Side-chain swaps in a minibinder against an Agenet domain-containing protein

The target is an Agenet domain-containing protein from Salicaceae.

Target sequence: MEFHKGEKVEVCSKQQGFLGSYYAATVVKKLDTDSYAVQYENLVEEEDMSKLLIERVSADEVRPVPPRIKFGSGFSMFDKVDVFDNDGWWVGKVTGRRGSLYFVYFDTTGEEIAYHVSKLRIHLDWVNDSWVSSKRMVS

Starting binder sequence: PRRPSSSEVRVVFRLLREFRRRAPGAEVDVRADGDDLVFTFDDDDSRELFRELVDELGLRDEEIVLRRR

Predicted starting complex, target first:
Amino acid sequence: MEFHKGEKVEVCSKQQGFLGSYYAATVVKKLDTDSYAVQYENLVEEEDMSKLLIERVSADEVRPVPPRIKFGSGFSMFDKVDVFDNDGWWVGKVTGRRGSLYFVYFDTTGEEIAYHVSKLRIHLDWVNDSWVSSKRMVS
Amino acid sequence: PRRPSSSEVRVVFRLLREFRRRAPGAEVDVRADGDDLVFTFDDDDSRELFRELVDELGLRDEEIVLRRR
């Protein structure tokens, strides 16, 4: 799959556990068959925090923005979710709920933190140009 | 290990970006441990390159620890 100038994408982090898994960005241009220049939506330049970071990324680190999937009753126990925090999406698992707050457990740090439902989305993997839900498990 | 602050995320992101540009495919693991950011490498050449990057970017080394696996 090829992305074009102006497209909204996510850059997939290779340092899961310390960095967030996905960072929202916009394609600035395709540099060659295997890389893009992207401008991040939330990460700024170290020298000038008024300027958004632009980076060369490998094409295999780029995915489309996942579709919004709405659930009438919210998230279920043990759903794999992404939480928006620290300028990126962090993968975790639902371990509790109190009203509109969901408790999310992060395997990489052992932390359990409460987030408002507006900070959560269902976790989807981008595999072979398709969205795959981790909720469906073969038992 | 602990979850990093937003400023630590930005520092690590900048360091890893520069490292990967200069050493494509080289492995590095990072974690926050106490007051330190700990970077672990599979070989000495990568660790020394990373040390040079830390110096070039003007980052204080009291909070950055480089280790060999």
């Amino acid at each position: 799959m090829e992305f074009h100038k102006g497209e909204k994408v996510e850059v997939c982090s290779k340092q899961q556990g310390f960095l967030g898994s996905y960072y929202a960005a916009t394609v600035v241009k395709k540099l060659d068959t295997d890389s893009y220049a992207v401008q991040y939506e939330n990460l700024v330049e170290e020298e000038d925090m008024s300027k958004l970071l632009i980076e060369r990324v490998s094409a295999d680190e780029v995915r489309p923005v996942p579709p919004r999937i709405k659930f009438g009753s919210g998230f279920s126990m043990f759903d794999k979710v992404d939480v928006f925090d620290n300028d990126g999406w962090w993968v975790g698992k639902v371990t509790g709920r109190r009203g509109s707050l969901y408790f999310v457990y992060f395997d990489t740090t052992g932390e359990e933190i409460a987030y408002h439902v507006s900070k959560l989305r269902i976790h989807l993997d981008w595999v072979n140009d398709s969205w795959v839900s981790s909720k469906r498990m073969v038992s | 290990p602990r979850r990093p602050s937003s400023s630590e995320v930005r520092v690590v992101f900048r360091l890893l970006r520069e490292f990967r540009r200069r050493a494509p495919g080289a492995e590095v693991d990072v974690r926050a441990d106490g007051d330190d950011l700990v970077f672990t490498f599979d070989d000495d050449d990568s660790r020394e390159l990373f040390r040079e990057l830390v110096d070039e970017l003007g980052l204080r080394d009291e909070e950055i620890v480089l280790r060999r696996r």

All structures and binding effects described here are predicted by computation, not measured in a laboratory.

The first variant, P4E+A32K, alters a loop and the first strand of the starting binder, which serves as the template. Neither old residue has known contacts, since the model cannot place this binder reliably. The predicted effect is negative. The variant's position is also uncertain, leaving no contacts to explain the decline.

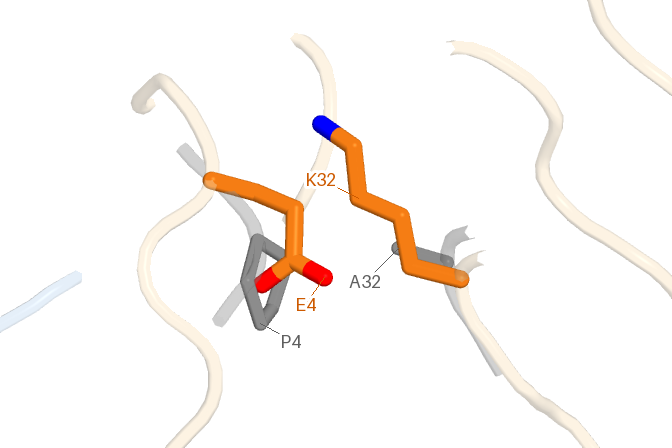
P4E+A32K with the old binder overlaid on the new pose, old side chains gray and new ones orange; target residues, blue in these close-ups, are too distant to appear. Only one of the repeated predictions is pictured each time, with dashes for its possible hydrogen bonds; only those that persist from model to model count as bonds in the text.

P4E+R17K combines the same loop swap with one in the first helix, again at residues with no established partners. It underperforms in silico. No dependable pose emerges, and although both variants so far share P4E, neither isolates it.

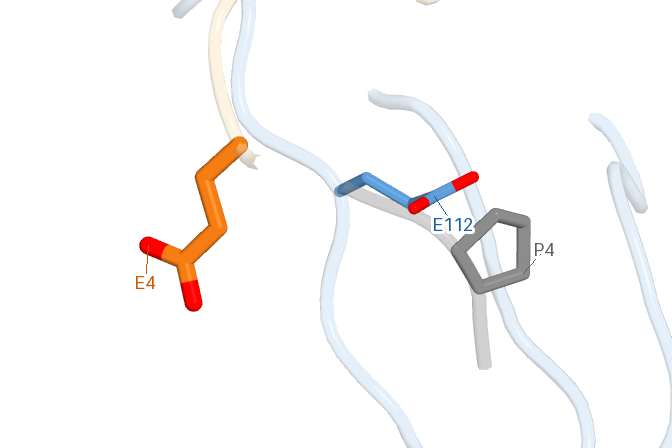
P4E near target E112, with the old binder overlaid on the new pose.

S6I+R14A replaces two polar residues of the first helix, whose contacts are likewise unknown, with nonpolar ones. The pair is predicted to impair binding. The binder still has no settled position, so the cause is unclear.

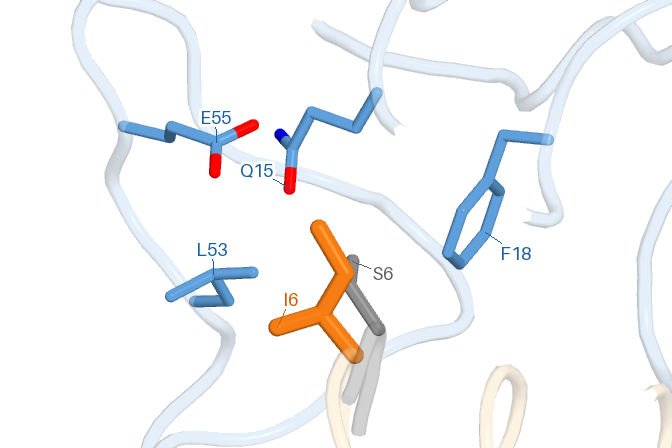
S6I with target Q15, F18, L53 and E55, the old binder overlaid on the new pose.

F13R+V28F changes the first helix and a loop in the still unplaced template. Predicted binding is about the same. Contacts can now be read, however: binder R13 hydrogen-bonds to target Y40 and forms a salt bridge with E55, while binder F28 grazes target Q15. The starting design remains the template.

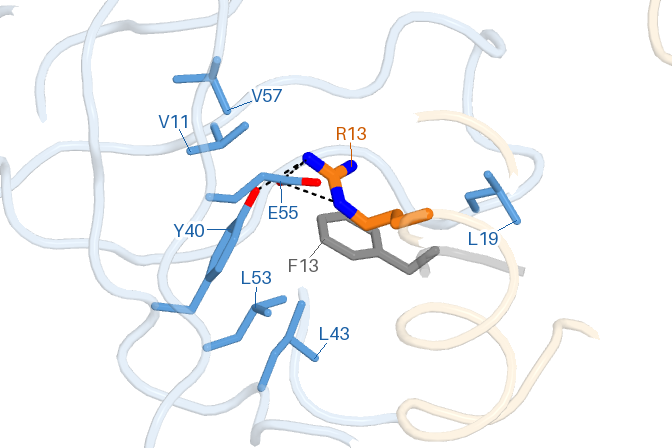
F13R among target residues including Y40, L43, L53 and E55.

V12I adds a methylene group to a helix residue with no assigned partner. By the model, this variant is more likely to bind, and it becomes the template. Binder I12 rests against target F18 in a defined pose. The longer side chain probably gives that aromatic ring a fuller nonpolar surface to lie on.

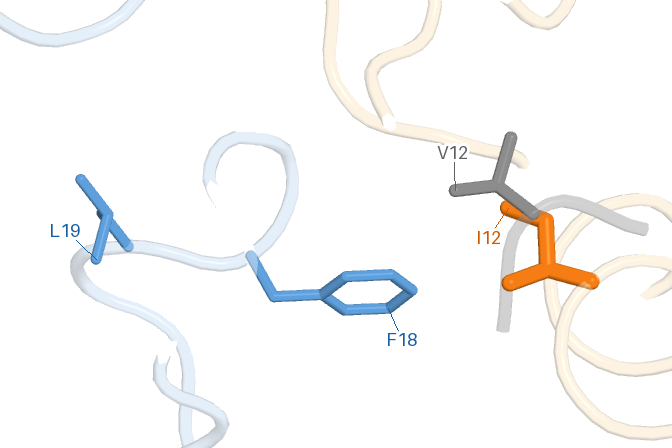
V12I beside target F18 and L19.

V30L acts on the binder's first strand, where valine lies against target Q15 and makes backbone hydrogen bonds with Q15 and G17. The predicted effect is negative, and the model can no longer place the binder with confidence. Valine branches at its beta carbon and favors an extended backbone, so it may support this pairing better than leucine does.

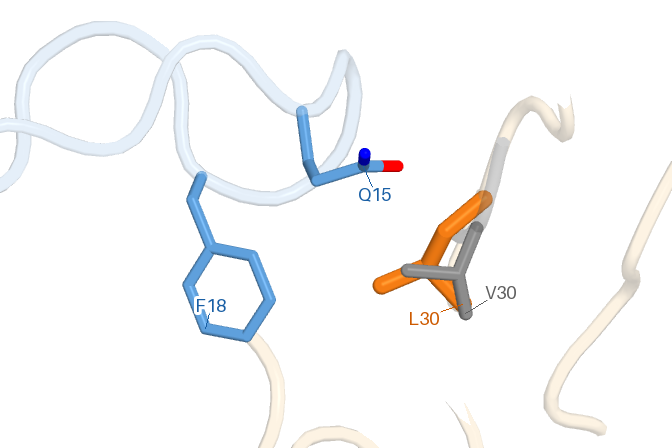
V30L beside target Q15 and F18.

P1M+R31Y replaces the binder's terminal proline, which brushes target T108 and T109, and a strand arginine that skims target Q16 and G17. The pair is predicted to improve binding greatly and is carried forward. Both new side chains lie against target Q16, although binder R3 loses its salt bridge to target E111. Closer packing around the glutamine plausibly outweighs that loss, but the credit cannot be divided between the swaps.

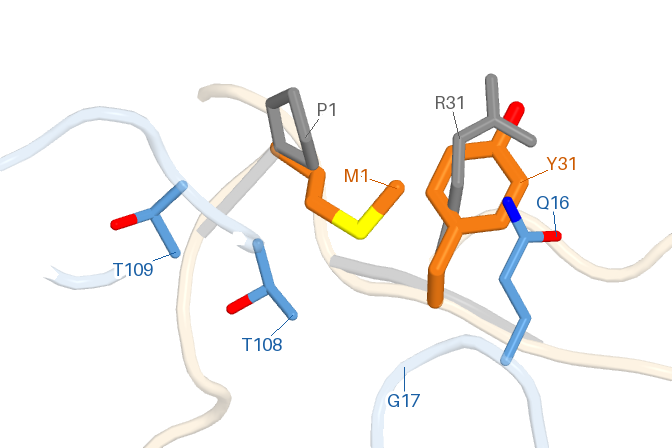
P1M+R31Y with target Q16, G17, T108 and T109.

F13L+R20N changes two helix residues: the phenylalanine contacts target F18, Y40, L53 and E55, and the arginine just reaches target Q15. This variant underperforms by a wide margin in silico. Binder L13 keeps the other partners but loses target F18, and N20 only grazes target R56. Binder R10 takes over from R14 in bridging to target E46, and binder R3 regains E111. Leucine may fill the site less well without offering a polar interaction in return, though R20N could also be responsible.

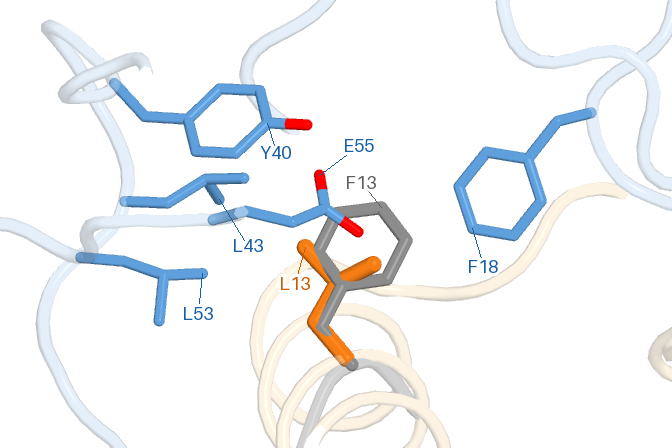
F13L among target F18, Y40, L43, L53 and E55.

In L16I+Y31F, the outgoing helix leucine lies against target Q15 and the strand tyrosine against target Q16. Predicted binding hardly changes, and the template stays. Binder I16 makes only slight contact with Q15, while F31 keeps the packing on Q16. This suggests that the ring at position 31 matters more than its hydroxyl.

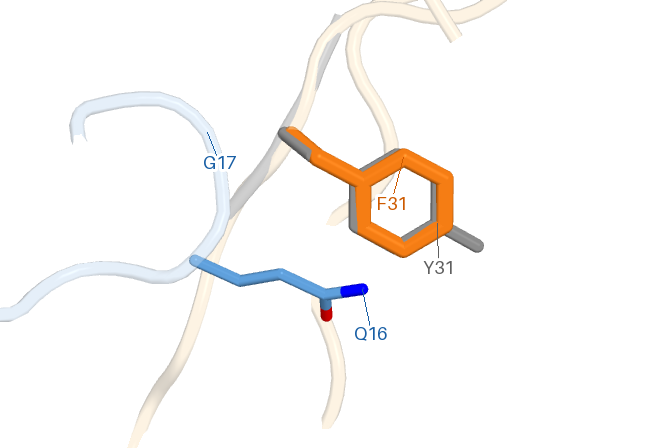
Y31F beside target Q16 and G17.

L16V shortens the same leucine next to target Q15. The swap is predicted to impair binding. Valine scarcely reaches Q15, and binder V30 loses its backbone hydrogen bond to that residue. Since isoleucine also makes little contact yet appears tolerated, the cost may lie in valine's smaller bulk within the binder, which the interface contacts cannot confirm.

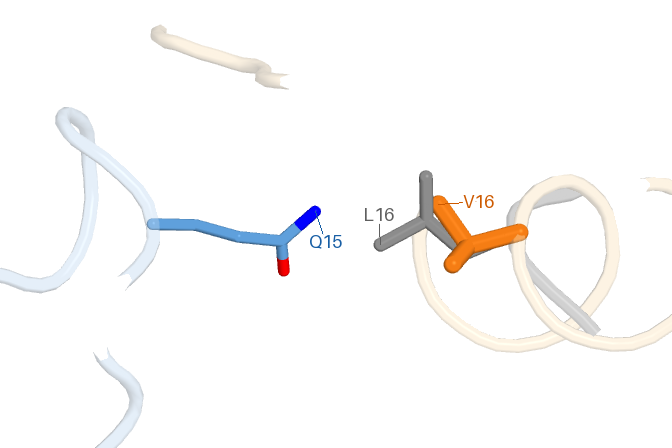
L16V beside target Q15.

V9T+L59Y alters a helix valine that sits against target F18 and L43 and a loop leucine with no lasting target contact. The variant outperforms the template in silico and replaces it. Threonine, similar in shape to valine, keeps both partners, and binder Y59 adds a hydrogen bond to target E46. The salt bridge to E46 passes from binder R14 to R10, and binder V11 loses contact with it. The added hydrogen bond is a plausible source of the gain, though neither swap is tested alone.

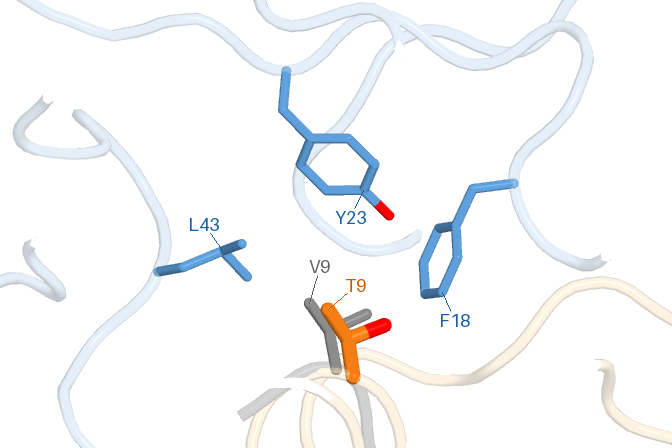
V9T with target F18, Y23 and L43.

R10K+R17F+Y31A changes three interface residues. Binder R10 contacts target V44 and forms a salt bridge with E46; binder R17 pairs with target E45, E47 and E55 and hydrogen-bonds to the I54 backbone; binder Y31 covers target Q16. The predicted effect is strongly negative. K10 shifts to target L43 and L53, F17 rests on target I54, and A31 only skims target Q16 and G17. Binder R14 trades target E47 for E45, and Y59 loses its hydrogen bond. Weaker charge pairing and the missing ring probably both contribute.

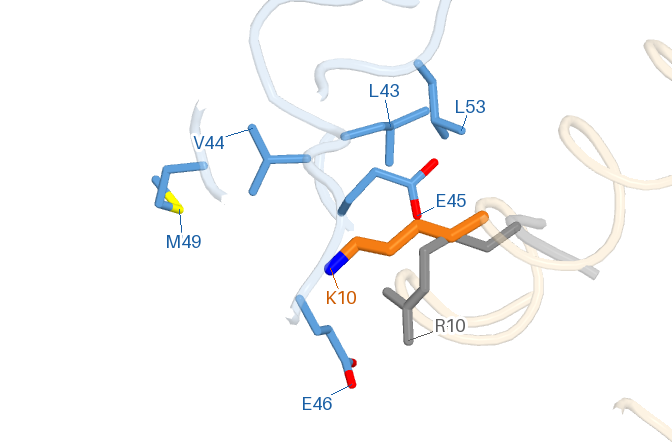
R10K among target L43, V44, E45, E46, M49 and L53.

V30K puts a charge in place of the strand valine that pairs with target Q15 and G17. The model finds this variant much less likely to bind. Lysine keeps the G17 backbone bond and still packs and hydrogen-bonds with Q15, but binder L16 loses target Q15 and binder D29 loses its hold on target Q16. As with leucine, a longer side chain lacking beta branching seems to unsettle its surroundings.

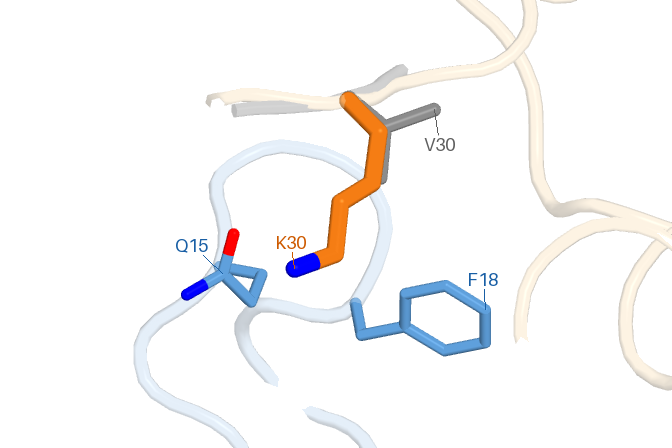
V30K beside target Q15 and F18.

L16Y+R17I replaces the helix leucine next to target Q15 and the arginine that engages target E45, E47 and E55. It is predicted to impair binding severely. Binder Y16 contacts target Q15 and E55, and I17 contacts target L53 and E55, but the salt bridges from position 17 are gone. Binder R10 and R14 also stop packing against target E46. Nonpolar contact appears a poor substitute for positive charge here, although the bulky tyrosine may share the blame.

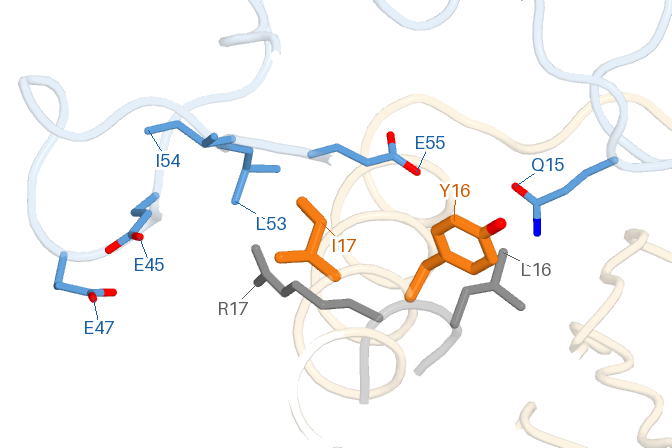
L16Y+R17I with target Q15, E45, E47, L53, I54 and E55.

P4F+S6I targets the approach to the first helix. The binder's proline nestles against target F18 and W90, with a backbone hydrogen bond to N86, and its serine hydrogen-bonds to target D87 and the N86 backbone. The predicted effect is negative. Binder F4 keeps F18 and the backbone bond but exchanges W90 for G17, while I6 merely rests against N86 and D87. Losing the serine hydroxyl and the proline's fit against tryptophan could each be costly.

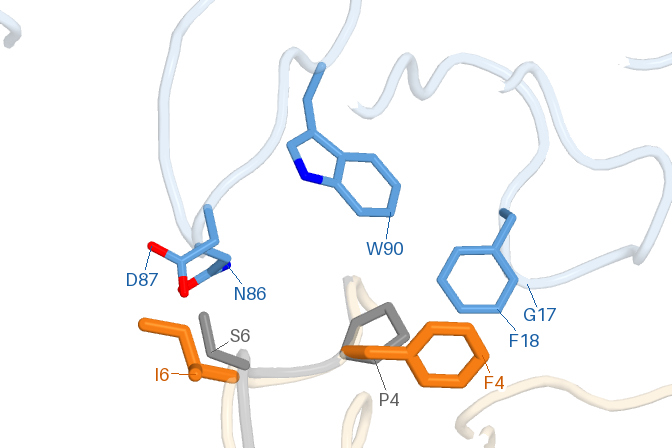
P4F+S6I with target G17, F18, N86, D87 and W90.

F13K+L16I+A32V replaces the phenylalanine lying against target F18, Y40, L43 and L53, the leucine beside target Q15, and a strand alanine with no persistent target contact. The combination is predicted to improve binding and becomes the template. Binder K13 lays its chain along Y40, L43 and L53 and forms a salt bridge with target E55. I16 grazes Q15, and V32 makes no steady contact. Binder V30 gains target F18 but loses its backbone bond to Q15. Lysine's blend of hydrocarbon and charge may explain the gain, but it is not isolated, and the earlier variant with arginine here reached E55 without a predicted benefit.

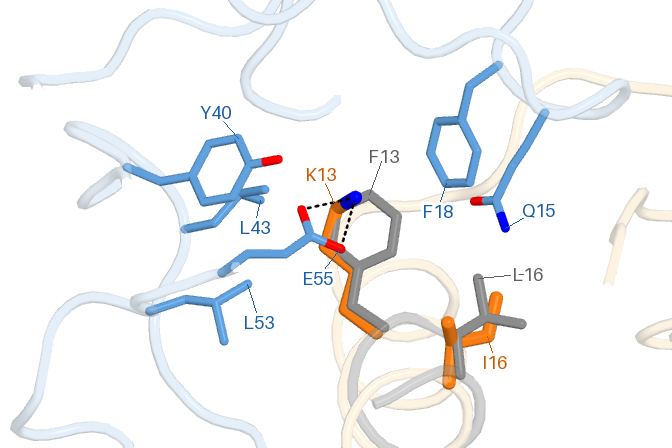
F13K+L16I with target Q15, F18, Y40, L43, L53 and E55.

Y59R replaces the loop tyrosine that hydrogen-bonds to target E46. The predicted effect is neutral, so the template is kept. Binder R59 and R14 both form salt bridges with E46, while R10 loses its own. The arginines seem to trade one partner among themselves with little net gain.

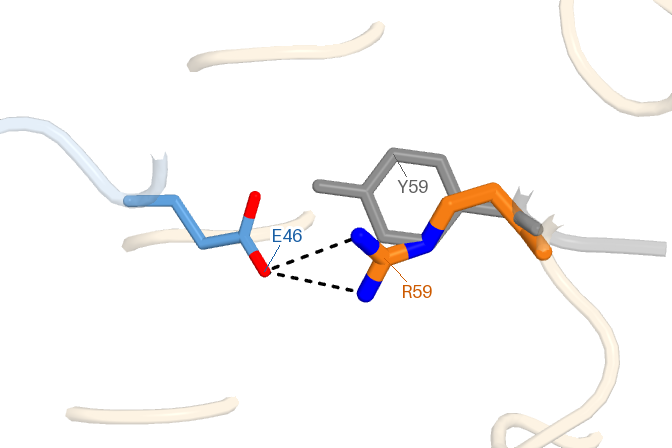
Y59R beside target E46.

The best design carries P1M+V9T+V12I+F13K+L16I+R31Y+A32V+L59Y. It far outperforms the starting binder in silico, and its interface is predicted with confidence.

Final binder sequence: MRRPSSSETRVIKRLIREFRRRAPGAEVDVYVDGDDLVFTFDDDDSRELFRELVDELGYRDEEIVLRRR

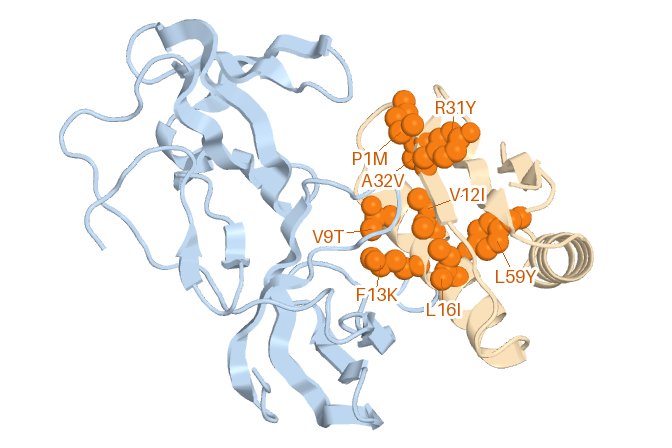
The final complex, with the target pale blue, the binder pale orange and side chains that differ from the start shown as orange spheres.

The predictions favor a binder that covers target F18 with compact side chains, here P4, T9, I12 and V30, with isoleucine preferred to valine at position 12. Along the target loop from Q15 to G17, they favor backbone pairing through binder D29 and V30, with M1 and an aromatic ring at position 31 against target Q16. Near the binder's N terminus, R3 pairs with target D85 and contacts W90, F106 and Y115, while S6 supplies hydrogen bonds to target N86 and D87.

The target's acidic residues are best met, in the model, by positive charges and hydrogen-bond donors: binder R10 and Y59 at E46, R14 and R17 at E47, and K13 at E55, where a long chain can also cover target Y40, L43 and L53. A further arginine at position 59 adds little. The clearest swaps to avoid are leucine or lysine at binder position 30 and valine at 16. Nonpolar residues at 6 or 17, leucine at 13 and alanine at 31 are also disfavored, though that evidence comes only from combined swaps.